The target is LacA, a subunit of galactose-6-phosphate isomerase from Clostridium acetobutylicum. The site is a mostly helical surface, with hydrophobic side chains bordered by polar and charged ones.

Target sequence: MKIAIGADTDGFELKEHLKNYLKSKGIEVIDKTPEKGINLVKSASLVAQAVMNKEADRAVAIDEYGAGSFMVGAKHKGIICAEVSDEHSAKMTSQHNSANMLAIGAGIVGKRLAEGMLDAYIAEKYAGGRHQIRVDMLNKML

The binder is an antibody Fv, numbered sequentially along its heavy and light chains, and it starts as: VH: QVQLVQSGAEVKKPGASVKVSCKAFGYIFEDYAIHWVRQAPGQGLEWVGWIIPEYGLTNYAQKFQGRVTMTRDTSISTAYMELSRLRSDDTAVYYCARMDLRHMPLDIWGQGTMVTVSS VL: DIQMTQSPSSVSASVGDRVTIACRASESVRFRLNWYQQRPGKAPQLLIYAASRLHSGVPSRFSGSGSGTDFTLTINSLQPEDFATYYCQQSMSINLTFGGGTKLEIK

In silico complex, binder last:
């Protein structure tokens, strides 16, 4: 599994943490924003496009709230974006069964919760495979 | 100075189309969303839709699906809203407003464009 | 769509009064609730974002509170320039919605 990761200025510190966390679990990570200072529209679009172009299997975008990255990601063709900002949000998706992009708020979640949300997200792939996964199925995995 | 400047008032007949422009000054146009919000005389605010100029990402209120098109020209930092098949109840002031996607407020508003639809 | 209900629809008050305006969402919007002021004949202006954060340049007599579904805008020591209509608006959904507005009239 390859995960594209990106963040704006506000999400950069959490992005660096989660990148290292995913690598420690043996996940290949493609960092689309290796330097701090990329704006939210660009950071979210770069990771969404990595999935659209099949460079990565999934995308993680991080900003202060998560809402802006969700808004940007949700309108990219072929992207099913889930906004995850707490335990309750981690159990839900916006519209579809299989999210290929997560939006996370660095001002909303701490490092440990963010790790747990990513663990649940990875486990969804191993559990679900070819089926569309509804919000309720994601909630069962968390 | 950060501001949004809209095109002038329009008078249209039912069935026609109108295209309102919104030019941005003093900020990086591609970094923010532009929302369109209308207000019929004596009425409240009604959200029409938004565009994110980078890649032309759009989202429209269901009421306007099929009648509204939002576009932009990034070379002149200008957003456009086109509303077709106009009806008399489309008479309103149309505002563009910038959204800061970090915290999601509509923090800068245009002056408004009056669109009057009458026989 | 998330419905936003404001109350009261209008209120009359005197200079120096404390005024409270309520906004209720049909489902949780967490803290993603904004307040706008619209003076007669003018475009709306942002007052408060994220339920309680004052926008730059907004006088400290304005305050916002609440989370989830119930929100309040409070104006302490009402001034003549506060004659306006006030709107709440949620940005939890990518489909924005506004409250119906509250017209504040000075006696």
């Amino acid at each position: 599994m390859k995960i594209a990761i990106g963040a704006d200025t506000d999400g950069f510190e959490l992005k660096e943490h989660l990148k290292n966390y995913l690598k420690s679990k043996g996940i290949e990570v493609i960092d689309k924003t290796p330097e701090k200072g990329i704006n939210l529209v660009k950071s979210a679009s770069l990771v969404a496009q990595a999935v659209m172009n099949k460079e990565a299997d999934r995308a993680v975008a991080i900003d202060e709230y998560g809402a802006g990255s969700f808004m940007v990601g949700a309108k990219h063709k072929g992207i099913i974006c889930a906004e995850v900002s707490d335990e309750h949000s981690a159990k839900m998706t916006s519209q579809h069964n299989s999210a290929n992009m997560l939006a996370i708020g660095a001002g909303i979640v701490g490092k440990r919760l963010a790790e747990g949300m990513l663990d649940a997200y990875i486990a969804e792939k191993y559990a679900g495979g070819r089926h569309q996964i509804r919000v309720d199925m994601l909630n069962k995995m968390l | 100075q950060v501001q949004l400047v809209q095109s002038g008032a329009e008078v249209k007949k039912p069935g026609a189309s109108v295209k309102v422009s919104c030019k941005a000054f003093g900020y990086i146009f591609e970094d923010y969303a532009i929302h369109w919000v209308r207000q019929a005389p004596g009425q409240g605010l009604e959200w029409v839709g938004w565009i994110i100029p980078e890649y032309g990402l759009t989202n429209y209120a269901q009421k306007f699906q099929g009648r509204v098109t939002m576009t932009r020209d990034t070379s002149i930092s200008t957003a456009y809203m086109e509303l077709s098949r106009l009806r008399s109840d489309d008479t309103a002031v149309y505002y563009c407003a910038r959204m800061d996607l970090r915290h999601m407020p509509l923090d800068i508003w245009g002056q408004g464009t009056m669109v009057t639809v009458s026989s | 769509d998330i419905q936003m209900t404001q109350s009261p629809s209008s209120v009359s008050a005197s200079v120096g009064d404390r005024v409270t305006i309520a906004c209720r969402a049909s489902e949780s919007v967490r803290f993603r609730l904004n307040w706008y002021q619209q003076r007669p004949g003018k475009a709306p202006q942002l007052l408060i974002y994220a339920a309680s954060r004052l926008h730059s340049g907004v006088p400290s007599r304005f305050s916002g509170s609440g989370s989830g579904t119930d929100f309040t805008l409070t104006i302490n020591s009402l001034q003549p320039e506060d004659f306006a209509t006030y709107y709440c608006q949620q940005s939890m959904s990518i489909n924005l919605t506004f409250g119906g507005g509250t017209k504040l009239e000075i006696k």

All structures and binding effects here are computed, not measured. Each round makes substitutions in the reference, the best design so far, and they carry forward only if the variant becomes the new reference.

With heavy D31->E, the predicted affinity for the target rises. This CDR-H1 residue rests against target N39 before and after, keeping its charge while gaining a methylene. Elsewhere, heavy E54 loses its salt bridge to target K42 and heavy Y55 its hydrogen bond to target Q49, so the contacts do not explain the gain. The variant becomes the reference.

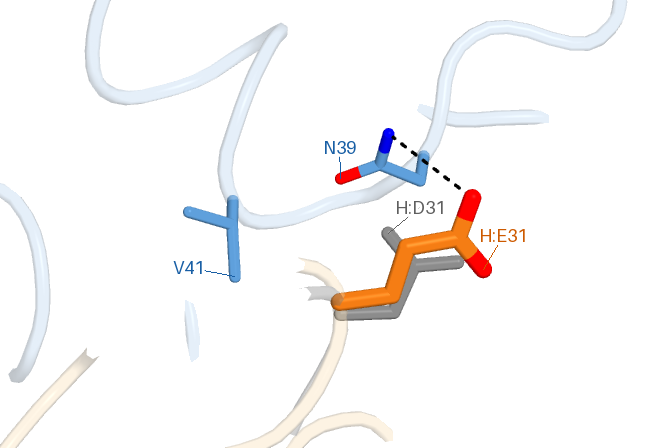
Heavy D31->E beside target N39 and V41, with the old side chain gray, the new one orange and target residues blue. In every panel, a dashed line is a polar contact in that particular model; a bond that most other predictions lack is treated as absent in the text.

Our model estimates that heavy H103->R/light R32->L greatly boosts binding. In CDR-H3, arginine keeps histidine's contacts with target E64 and Y65 but replaces a hydrogen bond to E64 with a salt bridge. In CDR-L1, leucine gives up a salt bridge to target E83 and lies against target Y65 and A67, while light R30 takes over the pairing with E83. Light A50 also reaches target Y65, and heavy M104 reaches target G68.

Pairing both acids while covering the tyrosine with nonpolar groups plausibly explains the gain, though neither substitution can be credited alone. Both enter the reference.

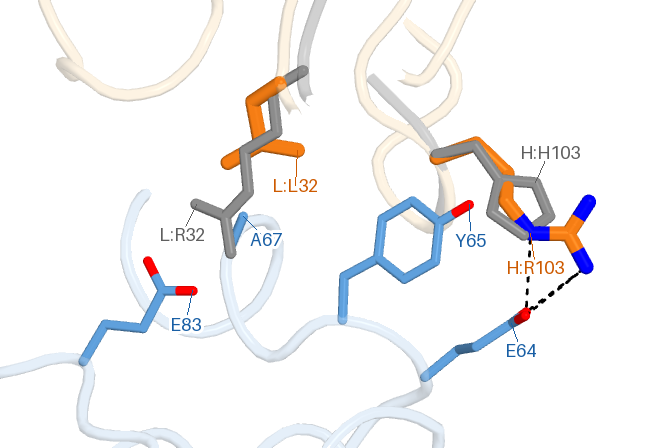
Heavy H103->R/light R32->L with target E64, Y65, A67 and E83.

If you make heavy E54->Y/heavy M99->L/light I94->L, predicted binding goes down slightly. The tyrosine in CDR-H2 touches target V41 and K42 but cannot form glutamate's salt bridge to K42. Heavy L99 still meets target M71, and light L94 still meets target F70, M71 and A74. Nearby, heavy M104 loses target G68 and light L32 loses target Y65, which may reflect a looser fit, although new polar contacts form elsewhere. The reference stands.

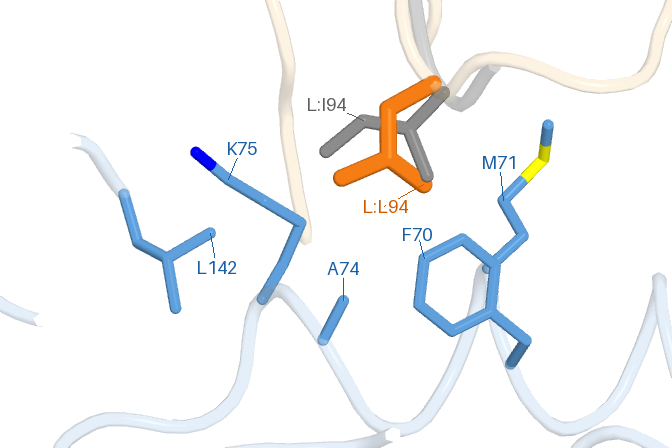
Light I94->L with target F70, M71, A74, K75 and L142.

In the event of heavy Y55->E, affinity is expected to stay about level. This CDR-H2 tyrosine lies along target S45 and Q49 and hydrogen-bonds to K42. Glutamate instead hydrogen-bonds to target S45, Q49 and H76. The new bonds may only repay the loss of the ring and the cost of taking a carboxylate out of water. The substitution is not kept.

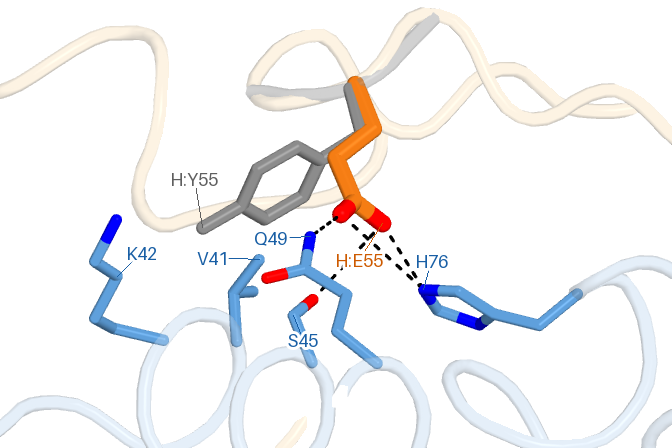
Heavy Y55->E with target V41, K42, S45, Q49 and H76.

With heavy Y55->E/light M92->K/light N95->S, modelled affinity stays roughly where it was. The glutamate repeats its hydrogen bonds from the previous round. In CDR-L3, position 92 only grazes target F70 as either methionine or lysine, and position 95 has no lasting contact in either form, so these two probably have little to change. The reference is unchanged.

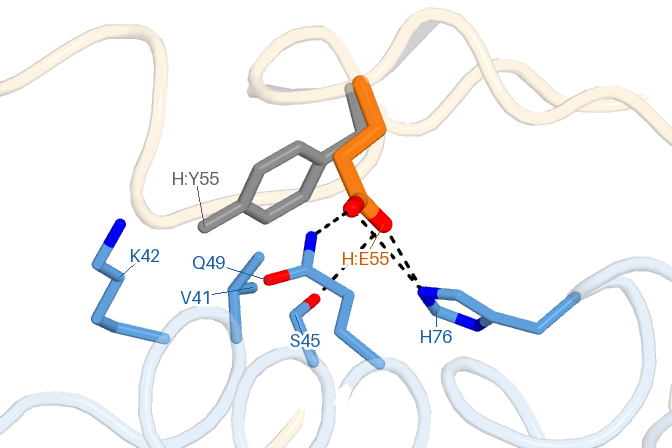
Heavy Y55->E amid target V41, K42, S45, Q49 and H76.

Our model estimates that heavy W50->V/heavy T58->E/light S93->Y sharply diminishes binding. The CDR-H2 tryptophan spans target M71 and K75, while the much smaller valine holds neither, and heavy L101 also loses M71. Heavy position 58 remains at the fringe of target K75. Light position 93 goes from brushing target M71 to leaning on L138 and M141. Losing the broad indole ring is a likely cause, though this round does not isolate it. All three substitutions are dropped.

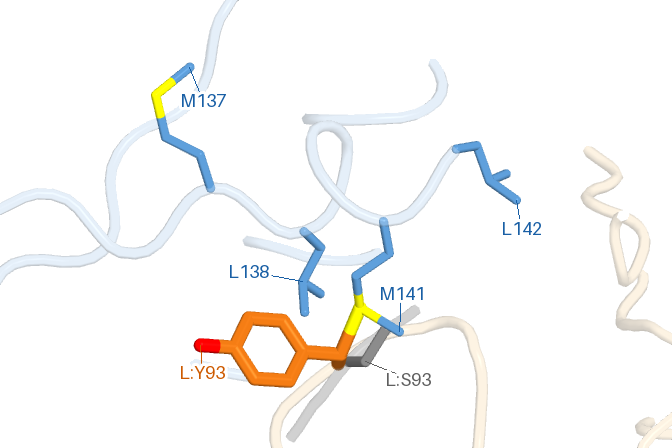
Light S93->Y with target M137, L138, M141 and L142.

If you make light L96->F, computed binding hardly moves. The larger ring in CDR-L3 turns a glancing contact with target M71 into a fuller one. Meanwhile, light F31 loses target Y65 and I108, and light E27 gains a salt bridge to target R134 but approaches the like-charged D136. These shifts may cancel, and the reference keeps leucine.

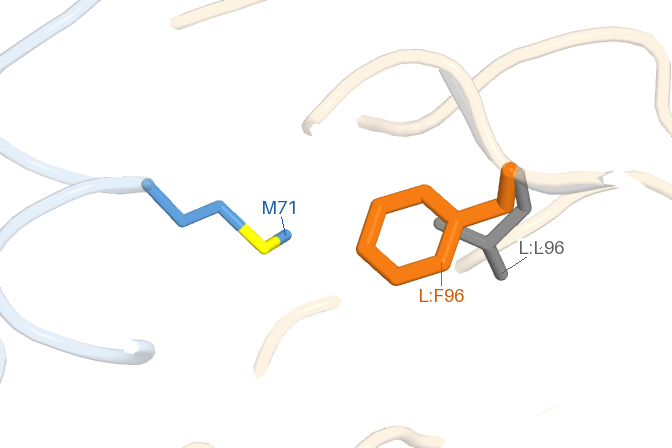
Light L96->F next to target M71.

With heavy R103->Y/light S93->K, affinity is expected to remain much the same. Tyrosine preserves the contacts with target E64 and Y65 but gives up the salt bridge. Lysine reaches farther than serine and hydrogen-bonds to the backbone of target N139 and K140. Either that gain offsets the loss, or the salt bridge matters less than it appears to. Neither substitution is carried forward.

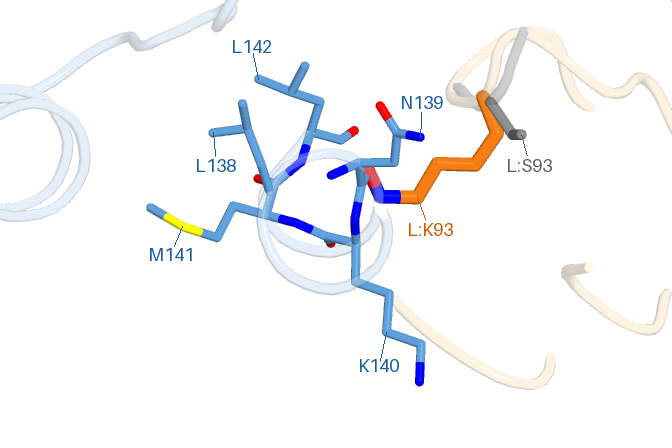
Light S93->K with target L138, N139, K140, M141 and L142.

With light I94->L alone, predicted affinity stays about where it was. Both isomers sit against target F70, M71 and A74, suggesting that this hydrophobic patch accepts either branching pattern. The slight loss in the third round therefore more likely comes from its heavy-chain substitutions or from the combination. Isoleucine stays.

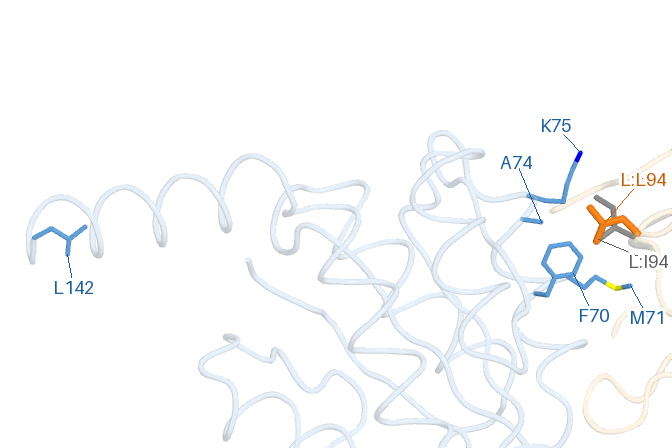
Light I94->L beside target F70, M71, A74, K75 and L142.

Our model estimates that heavy E54->Y/heavy Y55->V/light M92->A boosts binding slightly. Heavy Y54 trades the salt bridge to target K42 for contact across V41, K42 and S45. Heavy V55 gives up the old tyrosine's contacts and only skims target S45, Q49 and H76, while light position 92 remains marginal to target F70.

In effect, the aromatic ring moves one place along CDR-H2. A smaller neighbour may let heavy Y54 reach target S45, which it does not do in the third round, but the individual effects are not separated. This variant becomes the reference.

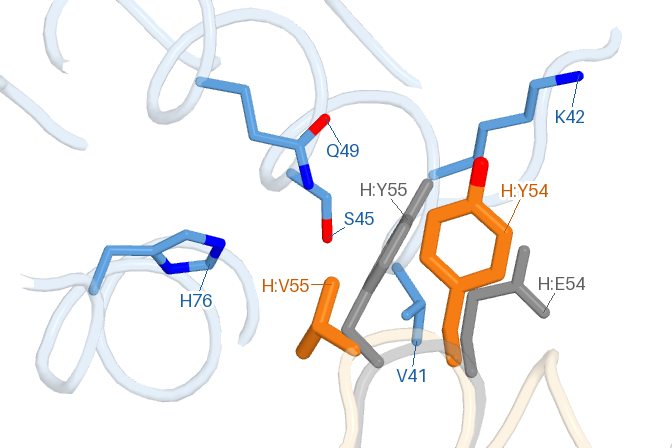
Heavy E54->Y/heavy Y55->V with target V41, K42, S45, Q49 and H76.

If you make heavy V55->E, predicted binding stays essentially put. Where valine makes little contact, glutamate again hydrogen-bonds to target S45, Q49 and H76. It brings no clear benefit in this background either, perhaps because water serves these polar groups about as well. The reference keeps valine.

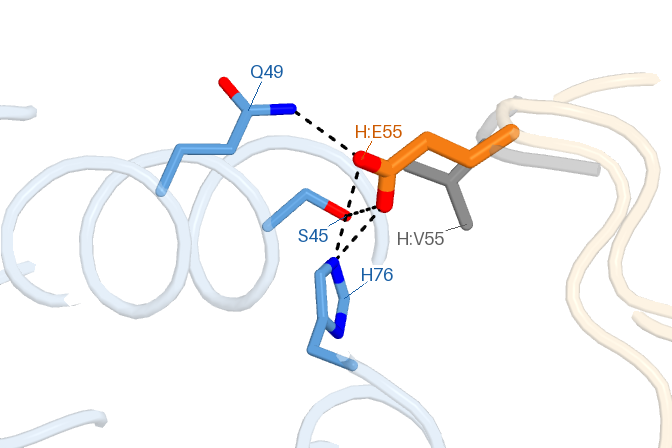
Heavy V55->E with target S45, Q49 and H76.

In the event of heavy L57->Y/light R30->I, affinity is expected to fall steeply. In CDR-H2, tyrosine touches target K75 and H76 just as leucine does, though heavy I52 loses target V72. In CDR-L1, isoleucine meets target E87 but cannot replace the salt bridge to E83, and light A50 loses target Y65. Leaving target E83 without its partner is a plausible cause, but the tyrosine's bulk could also contribute. The reference stands.

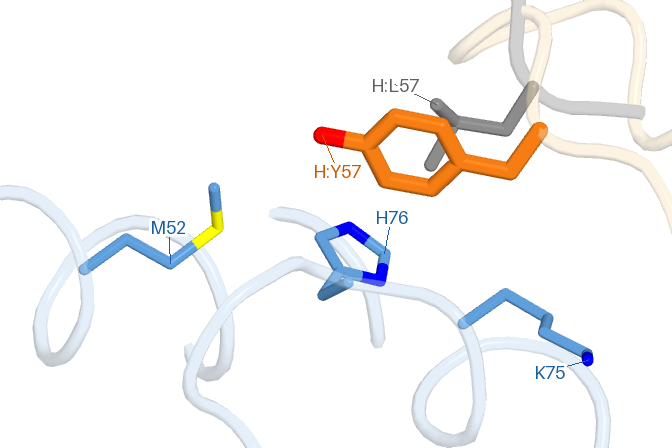
Heavy L57->Y with target M52, K75 and H76.

With heavy L101->N, modelled affinity falls by a large margin. This CDR-H3 leucine nestles among target L40, G68 and M71. Asparagine keeps L40 and picks up V41 but leaves G68 and M71, and the light chain loses contacts with target Y65 and F70. The two side chains are similar in size, so the likely problem is a polar amide in a hydrophobic setting. New salt bridges elsewhere do not make up for it, and leucine stays.

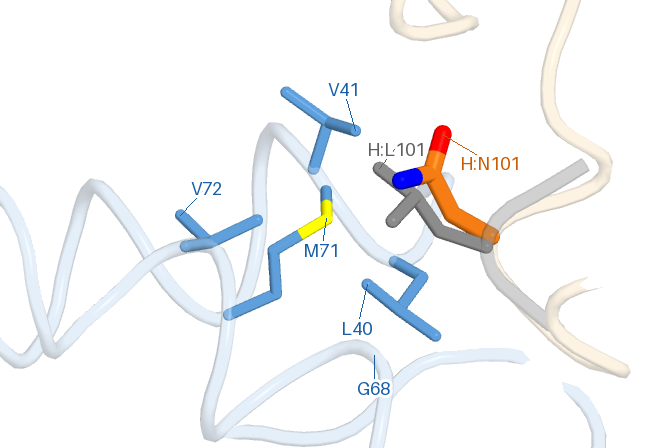
Heavy L101->N with target L40, V41, G68, M71 and V72.

Our model estimates that heavy Y54->L/heavy L57->Q leaves binding about unchanged. Heavy L54 retains target V41 and K42 but not S45, and heavy Q57 still lies against target K75 and H76. Unless opposing effects cancel, position 54 can do without a ring and position 57 can be polar. Heavy I52 loses target V72 here too, so that loss alone is unlikely to explain the twelfth round. Neither substitution is kept.

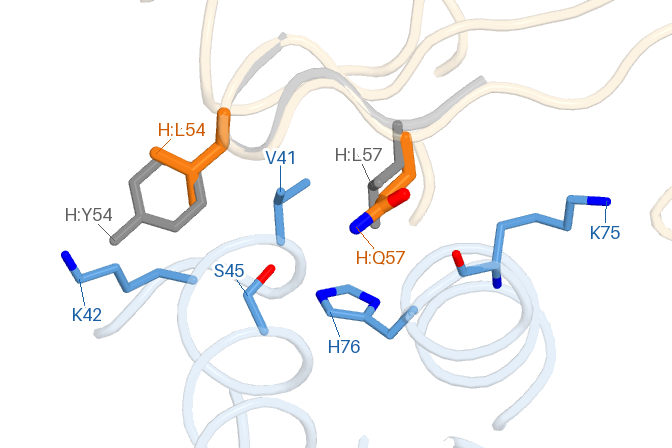
Heavy Y54->L/heavy L57->Q with target V41, K42, S45, K75 and H76.

The best design is the reference from the tenth round, which is predicted to bind far better than the start and has a confidently modelled interface. It carries heavy D31->E/E54->Y/Y55->V/H103->R and light R32->L/M92->A.

Final sequence: VH: QVQLVQSGAEVKKPGASVKVSCKAFGYIFEEYAIHWVRQAPGQGLEWVGWIIPYVGLTNYAQKFQGRVTMTRDTSISTAYMELSRLRSDDTAVYYCARMDLRRMPLDIWGQGTMVTVSS VL: DIQMTQSPSSVSASVGDRVTIACRASESVRFLLNWYQQRPGKAPQLLIYAASRLHSGVPSRFSGSGSGTDFTLTINSLQPEDFATYYCQQSASINLTFGGGTKLEIK

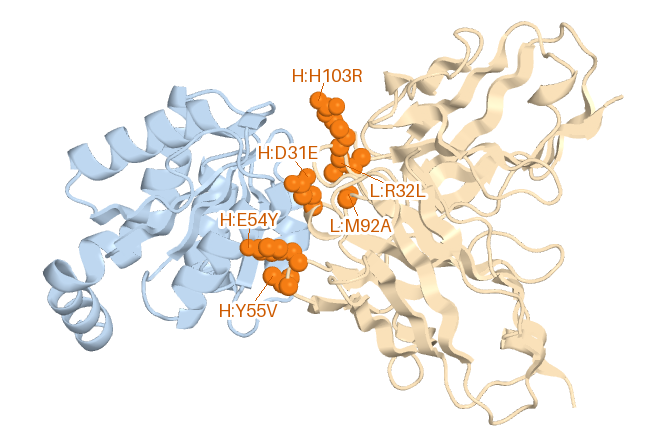
The whole final complex, with the target pale blue, the binder pale orange and side chains that differ from the start as orange spheres.

Against this target, the predictions favor hydrophobic cover around target M71. The clearest case is leucine at heavy 101, supported by a large aromatic at heavy 50, methionines at heavy 99 and 104, and isoleucine or leucine at light 94. Beside this core, they favor nonpolar light L32 against target Y65, together with light R30 facing target E83 and heavy R103 facing target E64, although tyrosine at heavy 103 is tolerated alongside light K93.

At the rim, they prefer glutamate to aspartate at heavy 31 and lean slightly toward heavy Y54 with heavy V55 and light A92. Extra hydrogen bonds from heavy 55 bring no predicted gain. The predictions argue against a polar amide at heavy 101 and, on the evidence of combined substitutions only, against shrinking heavy W50 or removing the positive charge at light 30 while enlarging heavy 57.